Q: What is the target, and where does the binder sit?

A: It is a DUF433 domain-containing protein from Nitrospirota, possibly one domain of a longer chain. The binder, an antibody Fv, covers a site made of helices and neighbouring loops.

Q: Here is the target sequence: MTEKNLLKRIVINPKIMLGKPVIKGTRLPVEIIVEKIAYGETKEGLKKDYPFLTDEDIKAALLYAAKRLAHEEVYAA

And here is the starting Fv: VH: QVQLVQSGAEVKKPGASVKVSCKASGYTFILSDISWVRQAPGQGLEWMGWIRPISGDTSYNQKLQGRVTMTTDTSTSTAYMELRSLRSDDTAVYYCARAPSHEPRIFLYWGQGTLVTVSS VL: DIVMTQSPDSLAVSLGERATINCKSSQSLDDDDDVPPDLTWYQQKPGQPPKLLIYWASNRFSGVPDRFSGSGSGTDFTLTISSLQAEDVAVYYCQSGDDDSITFGQGTKLEIK

The two are predicted to dock like this:
């Protein structure tokens, strides 16, 4: 699955979650997936919380976050 | 497996308070919301509020007129619901339910319920 | 607050037959085609806590038999049991709202005819 095809799983709709990126066809924000992984959640644990979630959805969320971070400039204070 | 085990039944007089506990297991406690729902005898379901353990954020049903407080103890994976100034129409079974983080409107798993009886 | 109104209040259906329960919201639950409606169905058997059946109008939760299905959009939603089993005797609730105001329908009691 190409990177472009994976990223198509992420949508932004101003009416949903204040315009935050979500998994397409759901109301689940990308940032929630990232937060849970940061606290040590596994793919299996994520699927317990979000039964609709696929491995491709999780990969797309992480890829989106990485691409978003890589696009931003950060200047040390 | 996800389990929510609630404290036992209580009998209270009008004007008293009750604090129901809900001990969670089988998932990472701070990564889900806990909602509380009650059901008066022979009646439907009434949402009371939710708490988000990771942030401490809460939201309460306005119809409860500020009589409810929800808290958590993350060290014991336990949620609490306290209802104050009890009235006879607060007699109900009180349920805790686990909801996905930031989707506090979907109650994935429910506790067994706690009967609270308010009578003079 | 969004008011959820179920119909009928009770129904009796023969074993093996189709049961249909309706839920109407006081305002549209549609946002657009890429996002499912925020509509949830629960089953409550006598003496038991509620159990999640369907979320986002049509998504069946894990372990829920495939005879249960949900559909609908806008203000009109339907829970369907394609072939009624004896164990399906329960009260069924729809639910929606927002994060600060969660509301349930009044419930629909399903019995065996």

How should I read the positions and outcomes?

A: HC is the antibody's heavy chain and LC its light chain, each numbered sequentially, not by an antibody scheme. All structures and mutation effects come from computer prediction, not measurement. Each candidate is built on the current lead, the best design so far, and compared with it.

Q: What happens with HC H102R in CDR-H3, together with LC Y55F in the framework?

A: This candidate is expected to be a stronger binder than the start, and becomes the current lead. HC His102 only packs on target Ile32. Arginine keeps that contact and forms salt bridges with Glu31 and Glu35, its long, positive side chain suiting this acidic helix. LC Tyr55 rests against target Phe52, while phenylalanine, lacking the hydroxyl, meets Pro51 as well. Since the mutations arrive together, the gain cannot be assigned to either.

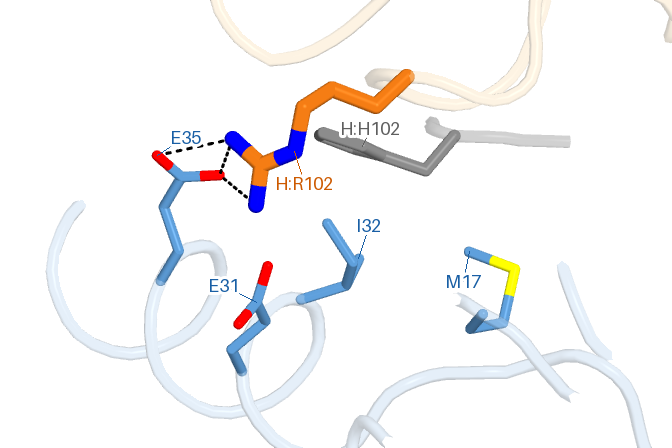
HC H102R beside target Met17, Glu31, Ile32 and Glu35, with the old side chain gray, the new one orange and target residues blue. These views use one predicted model apiece and draw its polar contacts as dashes; the text follows the consensus of the predictions, so the two can differ.

Q: What about LC S62E, in CDR-L2?

A: It is expected to be a weaker binder, so the current lead stands. Serine only grazes target Lys48 and Pro51. Glutamate lies against Lys48 but forms no salt bridge, so it may pay the cost of shedding water with little in return.

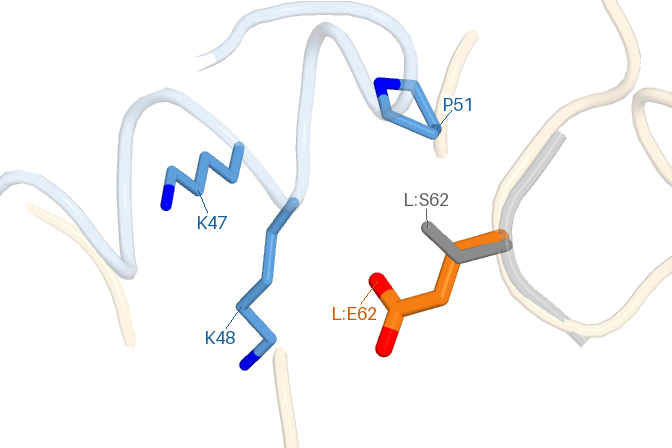
LC S62E with target Lys47, Lys48 and Pro51.

Q: And LC D32T, in CDR-L1?

A: Predicted binding is about the same, and the mutation is not kept. Aspartate and threonine both hydrogen-bond to target Asn13, which suggests that the negative charge is dispensable here.

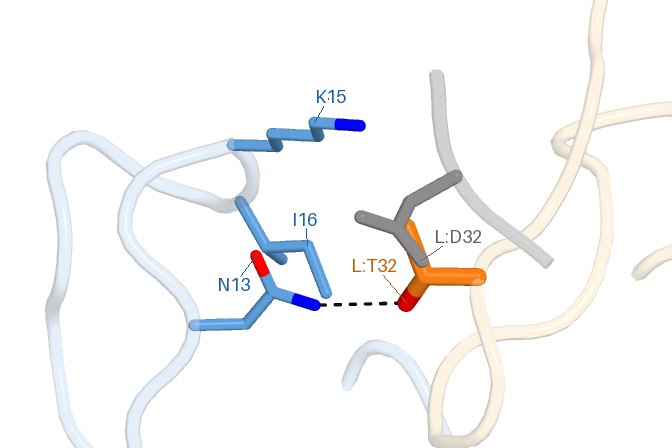
LC D32T with target Asn13, Lys15 and Ile16.

Q: How does LC V35W fare in the same loop?

A: A weaker binder is expected, and valine stays. It packs on target Ile16 and Arg27, and tryptophan touches both plus Met17. The added contact does not explain the loss, though the bulky ring may be hard to accommodate.

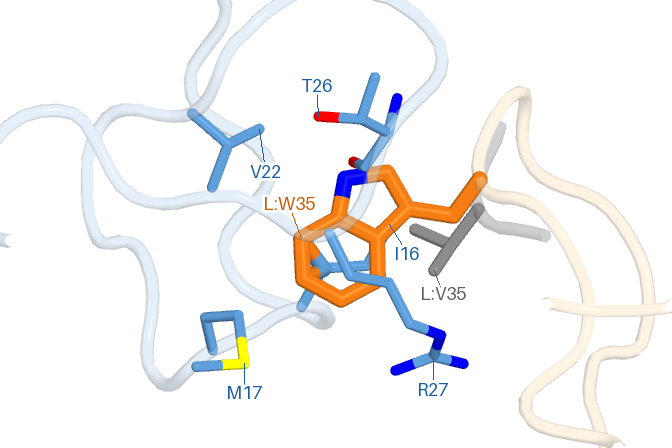
LC V35W with target Ile16, Met17, Val22, Thr26 and Arg27.

Q: What does HC R102F do?

A: The candidate is expected to be a much weaker binder and is set aside. Phenylalanine still leans on target Ile32 but cannot replace arginine's salt bridges to Glu31 and Glu35. Like the original histidine, it offers packing alone, so charge pairing appears central to this position.

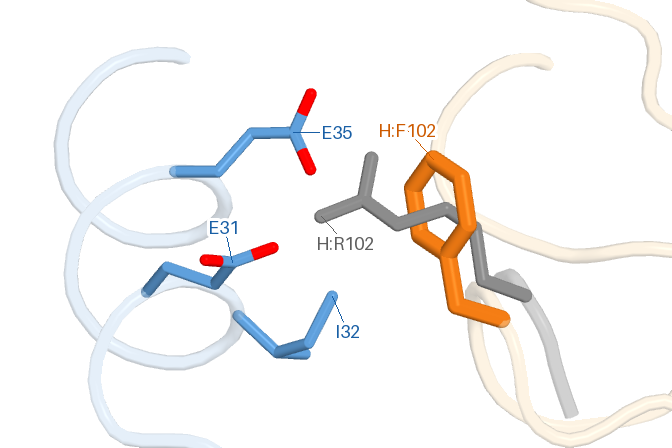
HC R102F with target Glu31, Ile32 and Glu35.

Q: And LC D38G, in CDR-L1?

A: This is expected to be a far weaker binder, so aspartate remains. LC Asp38 packs on target Arg27, which glycine hardly reaches. LC Pro36 also loses its packing on Arg27, while HC Arg102 loses its salt bridge to target Glu35 and lies near the like-charged Lys20. Removing the side chain and freeing the backbone may unsettle the wider interface.

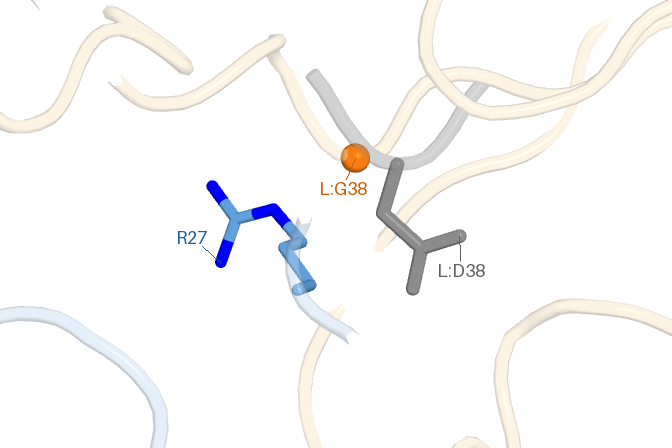
LC D38G with target Arg27.

Q: What comes of LC P36T nearby?

A: A much weaker binder is expected, and proline is retained. It lies along target Gly25, Thr26 and Arg27, with a backbone hydrogen bond to Arg27. Threonine preserves the Arg27 contacts and hydrogen-bonds to the Gly25 backbone, but gives up the packing on Gly25 and Thr26. Proline's ring restricts the backbone and may hold CDR-L1 in a matching shape.

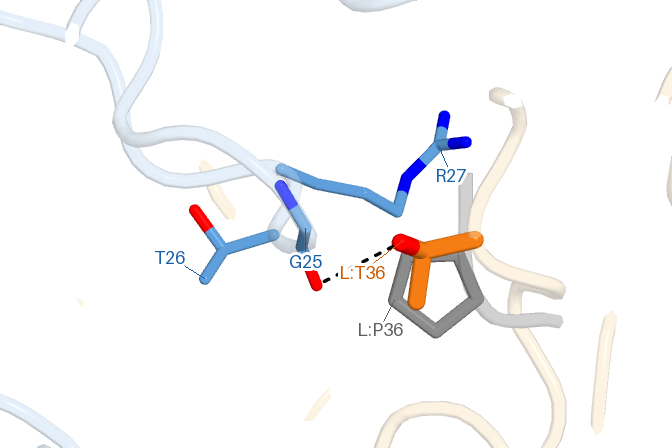
LC P36T with target Gly25, Thr26 and Arg27.

Q: What about HC E103W, in CDR-H3?

A: Expected binding hardly changes, so the current lead stays. Glutamate only brushes target Arg27, whereas tryptophan settles against Met17 and Pro29. HC Arg105 also no longer sits close to the like-charged Arg27. Both changes look helpful, and the contacts leave the lack of gain unexplained.

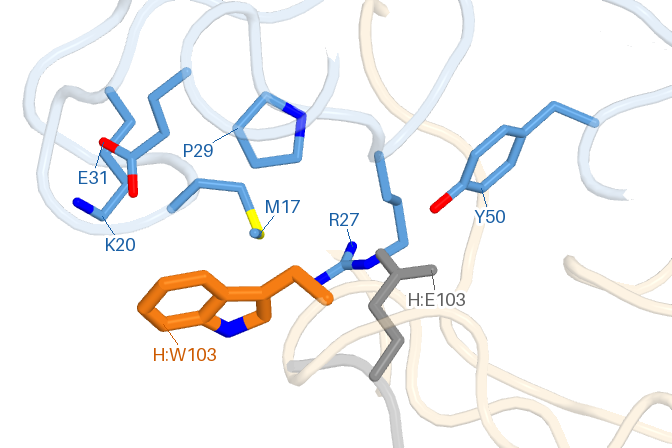
HC E103W with target Met17, Lys20, Arg27, Pro29, Glu31 and Tyr50.

Q: And HC S101Y, in that loop too?

A: It is expected to be a stronger binder and takes over as the current lead. Serine scarcely reaches target Ile32, Glu35 and Lys36. Tyrosine packs on them all and hydrogen-bonds to Glu35, so a ring with a polar tip seems to suit this mixed helical surface. Elsewhere, HC Leu31 gains contact with target Glu41 and HC Glu103 hydrogen-bonds to target Tyr50, while HC Ile30 leaves target Tyr39.

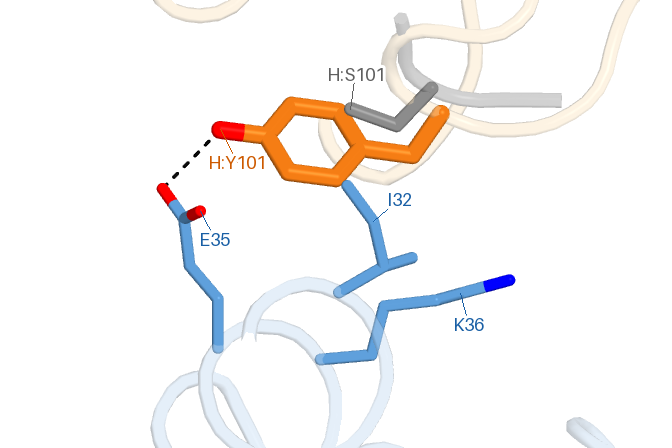
HC S101Y with target Ile32, Glu35 and Lys36.

Q: What is the effect of HC T28R, in CDR-H1?

A: The candidate is predicted to bind about as well, and is not adopted. Threonine has no stable contact with the target. Arginine reaches target Gly40, a seemingly peripheral touch, while HC Tyr101 loses its packing on target Ile32.

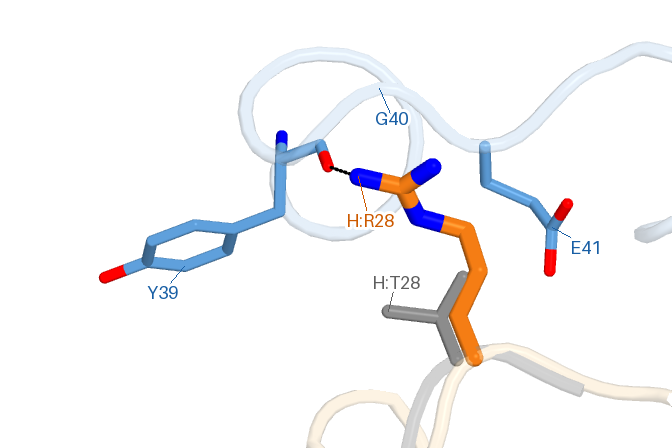
HC T28R with target Tyr39, Gly40 and Glu41.

Q: How about LC V35T?

A: Expected binding is similar, and valine stays. Threonine, close to it in size and shape, keeps the packing on target Ile16 and Arg27 and adds a hydrogen bond to Asn13. LC Asp31 also gains contact with Ile16. Set beside tryptophan, this suggests that compact size matters more here than polarity.

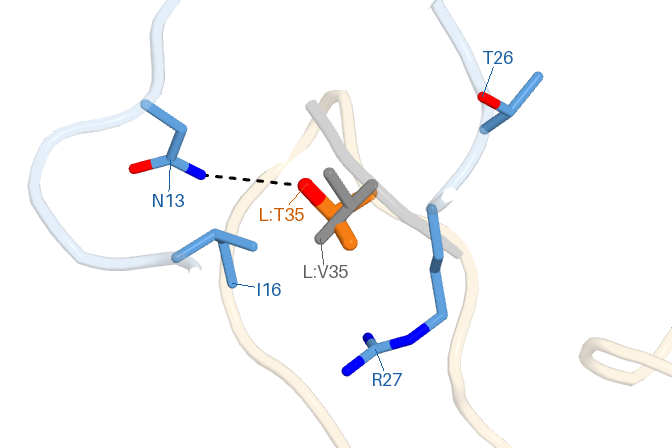
LC V35T with target Asn13, Ile16, Thr26 and Arg27.

Q: What happens when HC Y101R is combined with LC D31R, in CDR-L1?

A: The result is expected to be a far weaker binder, and neither mutation is kept. In the current lead, HC Tyr101 fits against the target helix and LC Asp31 forms a salt bridge with target Arg27. The candidate cannot be placed reliably on the target, so its contacts are unknown. The new arginines could be repelled by target Lys36 and Arg27 respectively, but their effects cannot be separated.

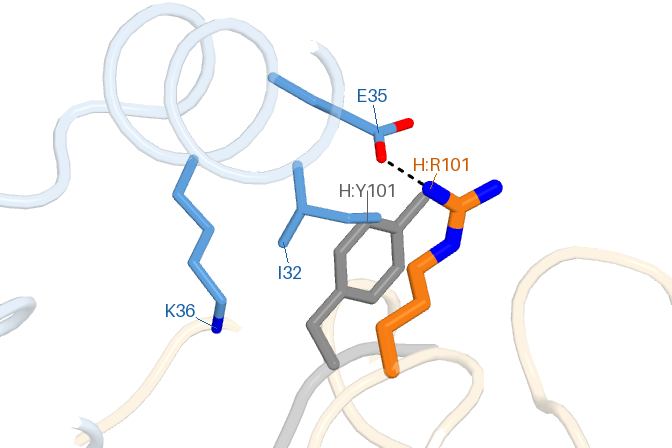
HC Y101R with target Ile32, Glu35 and Lys36.

Q: And LC N59F, in CDR-L2?

A: A stronger binder is expected, making this the current lead. Asparagine has only glancing contact with target Phe52, while phenylalanine packs on both Thr26 and Phe52. It joins LC Phe55 and Trp56 around Phe52, probably burying more of that nonpolar surface.

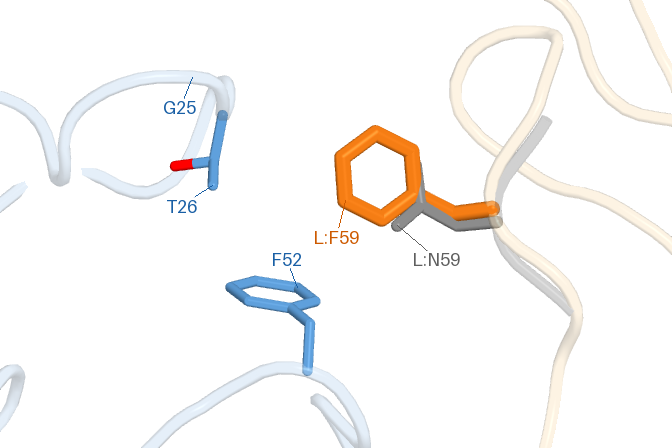
LC N59F with target Gly25, Thr26 and Phe52.

Q: What does LC P36E do?

A: It is expected to be a much weaker binder, so proline stays. Glutamate keeps the packing on target Gly25, Thr26 and Arg27 and the backbone hydrogen bond, although LC Asp38 loses its contact with Arg27. The contacts explain little of so large a drop. Both threonine and glutamate lack proline's rigidity, which points to loop shape as a possible cause.

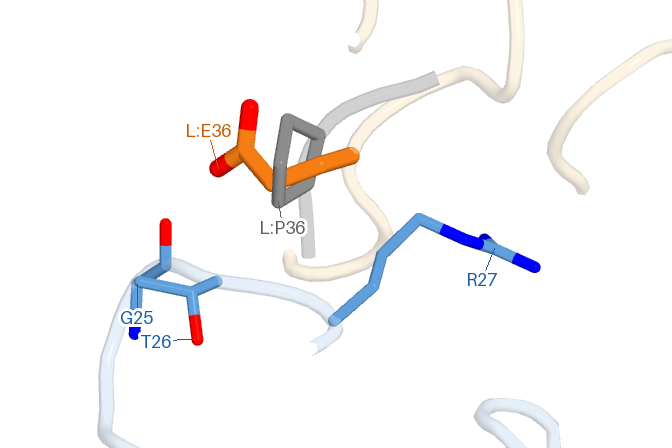
LC P36E with target Gly25, Thr26 and Arg27.

Q: What about HC T28R paired with HC S32G, both in CDR-H1?

A: Predicted binding is essentially unchanged, and the pair is not carried forward. Arginine again touches target Gly40, where threonine makes no lasting contact. At HC position 32, neither serine nor glycine engages the target consistently.

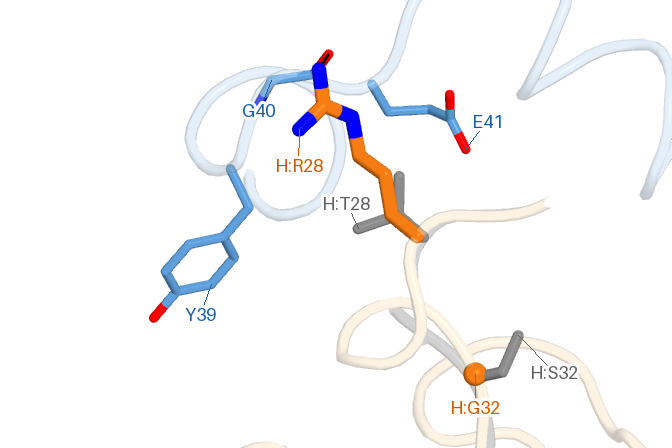
HC T28R and HC S32G with target Tyr39, Gly40 and Glu41.

Q: And HC T28R alone, on the current lead?

A: It is expected to bind much the same, so threonine remains. Here arginine hydrogen-bonds to the backbone of target Tyr39, which threonine does not reach. Its shifting contacts suggest a mobile side chain at the rim of the site.

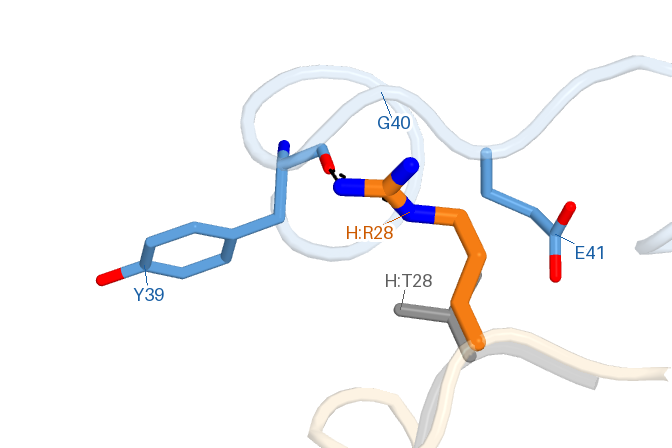
HC T28R with target Tyr39, Gly40 and Glu41.

Q: Which design comes out best overall?

A: The one carrying HC S101Y, HC H102R, LC Y55F and LC N59F. It is expected to be a much stronger binder than the start, and its interface is predicted with confidence.

Its sequence is: VH: QVQLVQSGAEVKKPGASVKVSCKASGYTFILSDISWVRQAPGQGLEWMGWIRPISGDTSYNQKLQGRVTMTTDTSTSTAYMELRSLRSDDTAVYYCARAPYREPRIFLYWGQGTLVTVSS VL: DIVMTQSPDSLAVSLGERATINCKSSQSLDDDDDVPPDLTWYQQKPGQPPKLLIFWASFRFSGVPDRFSGSGSGTDFTLTISSLQAEDVAVYYCQSGDDDSITFGQGTKLEIK

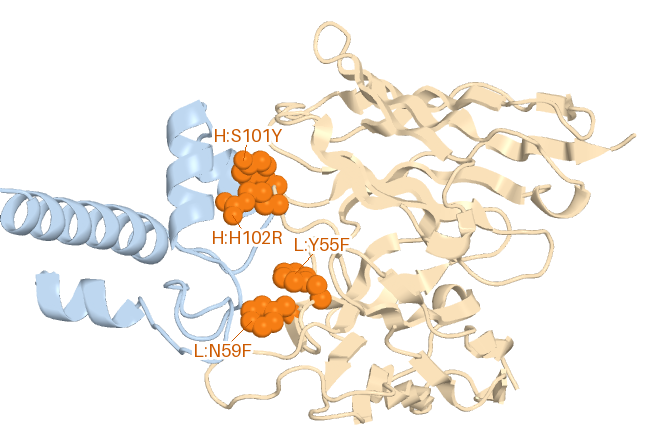
The whole final complex, with the target pale blue, the binder pale orange and side chains that differ from the start as orange spheres.

Q: So what does this target want from a binder?

A: On the target helix bearing Glu31, Ile32, Glu35 and Lys36, the predictions favor a long, positive side chain at HC 102 and an aromatic ring with a hydrogen-bonding tip at HC 101. Around target Thr26, Pro51 and Phe52, they favor an aromatic cluster, with phenylalanine at LC 59 alongside LC Phe55, Trp56 and Phe61. Along target Gly25 to Arg27, they favor keeping LC Pro36 and Asp38, with a compact residue at LC 35.

HC Leu31 and Ile54 on target Tyr39, and the salt bridge from HC Arg98 to target Asp49, also support the modelled interface, though no candidate varies them. LC 32 and HC 28, 32 and 103 tolerate the substitutions tried, without predicted gain.

The predictions argue against trading the charge at HC 102 for packing alone, replacing LC Pro36, or putting glycine at LC 38, tryptophan at LC 35 or glutamate at LC 62. They also disfavor arginines at HC 101 and LC 31 together. They reward side chains that match the target's charge and shape while leaving the contacts of CDR-L1 intact.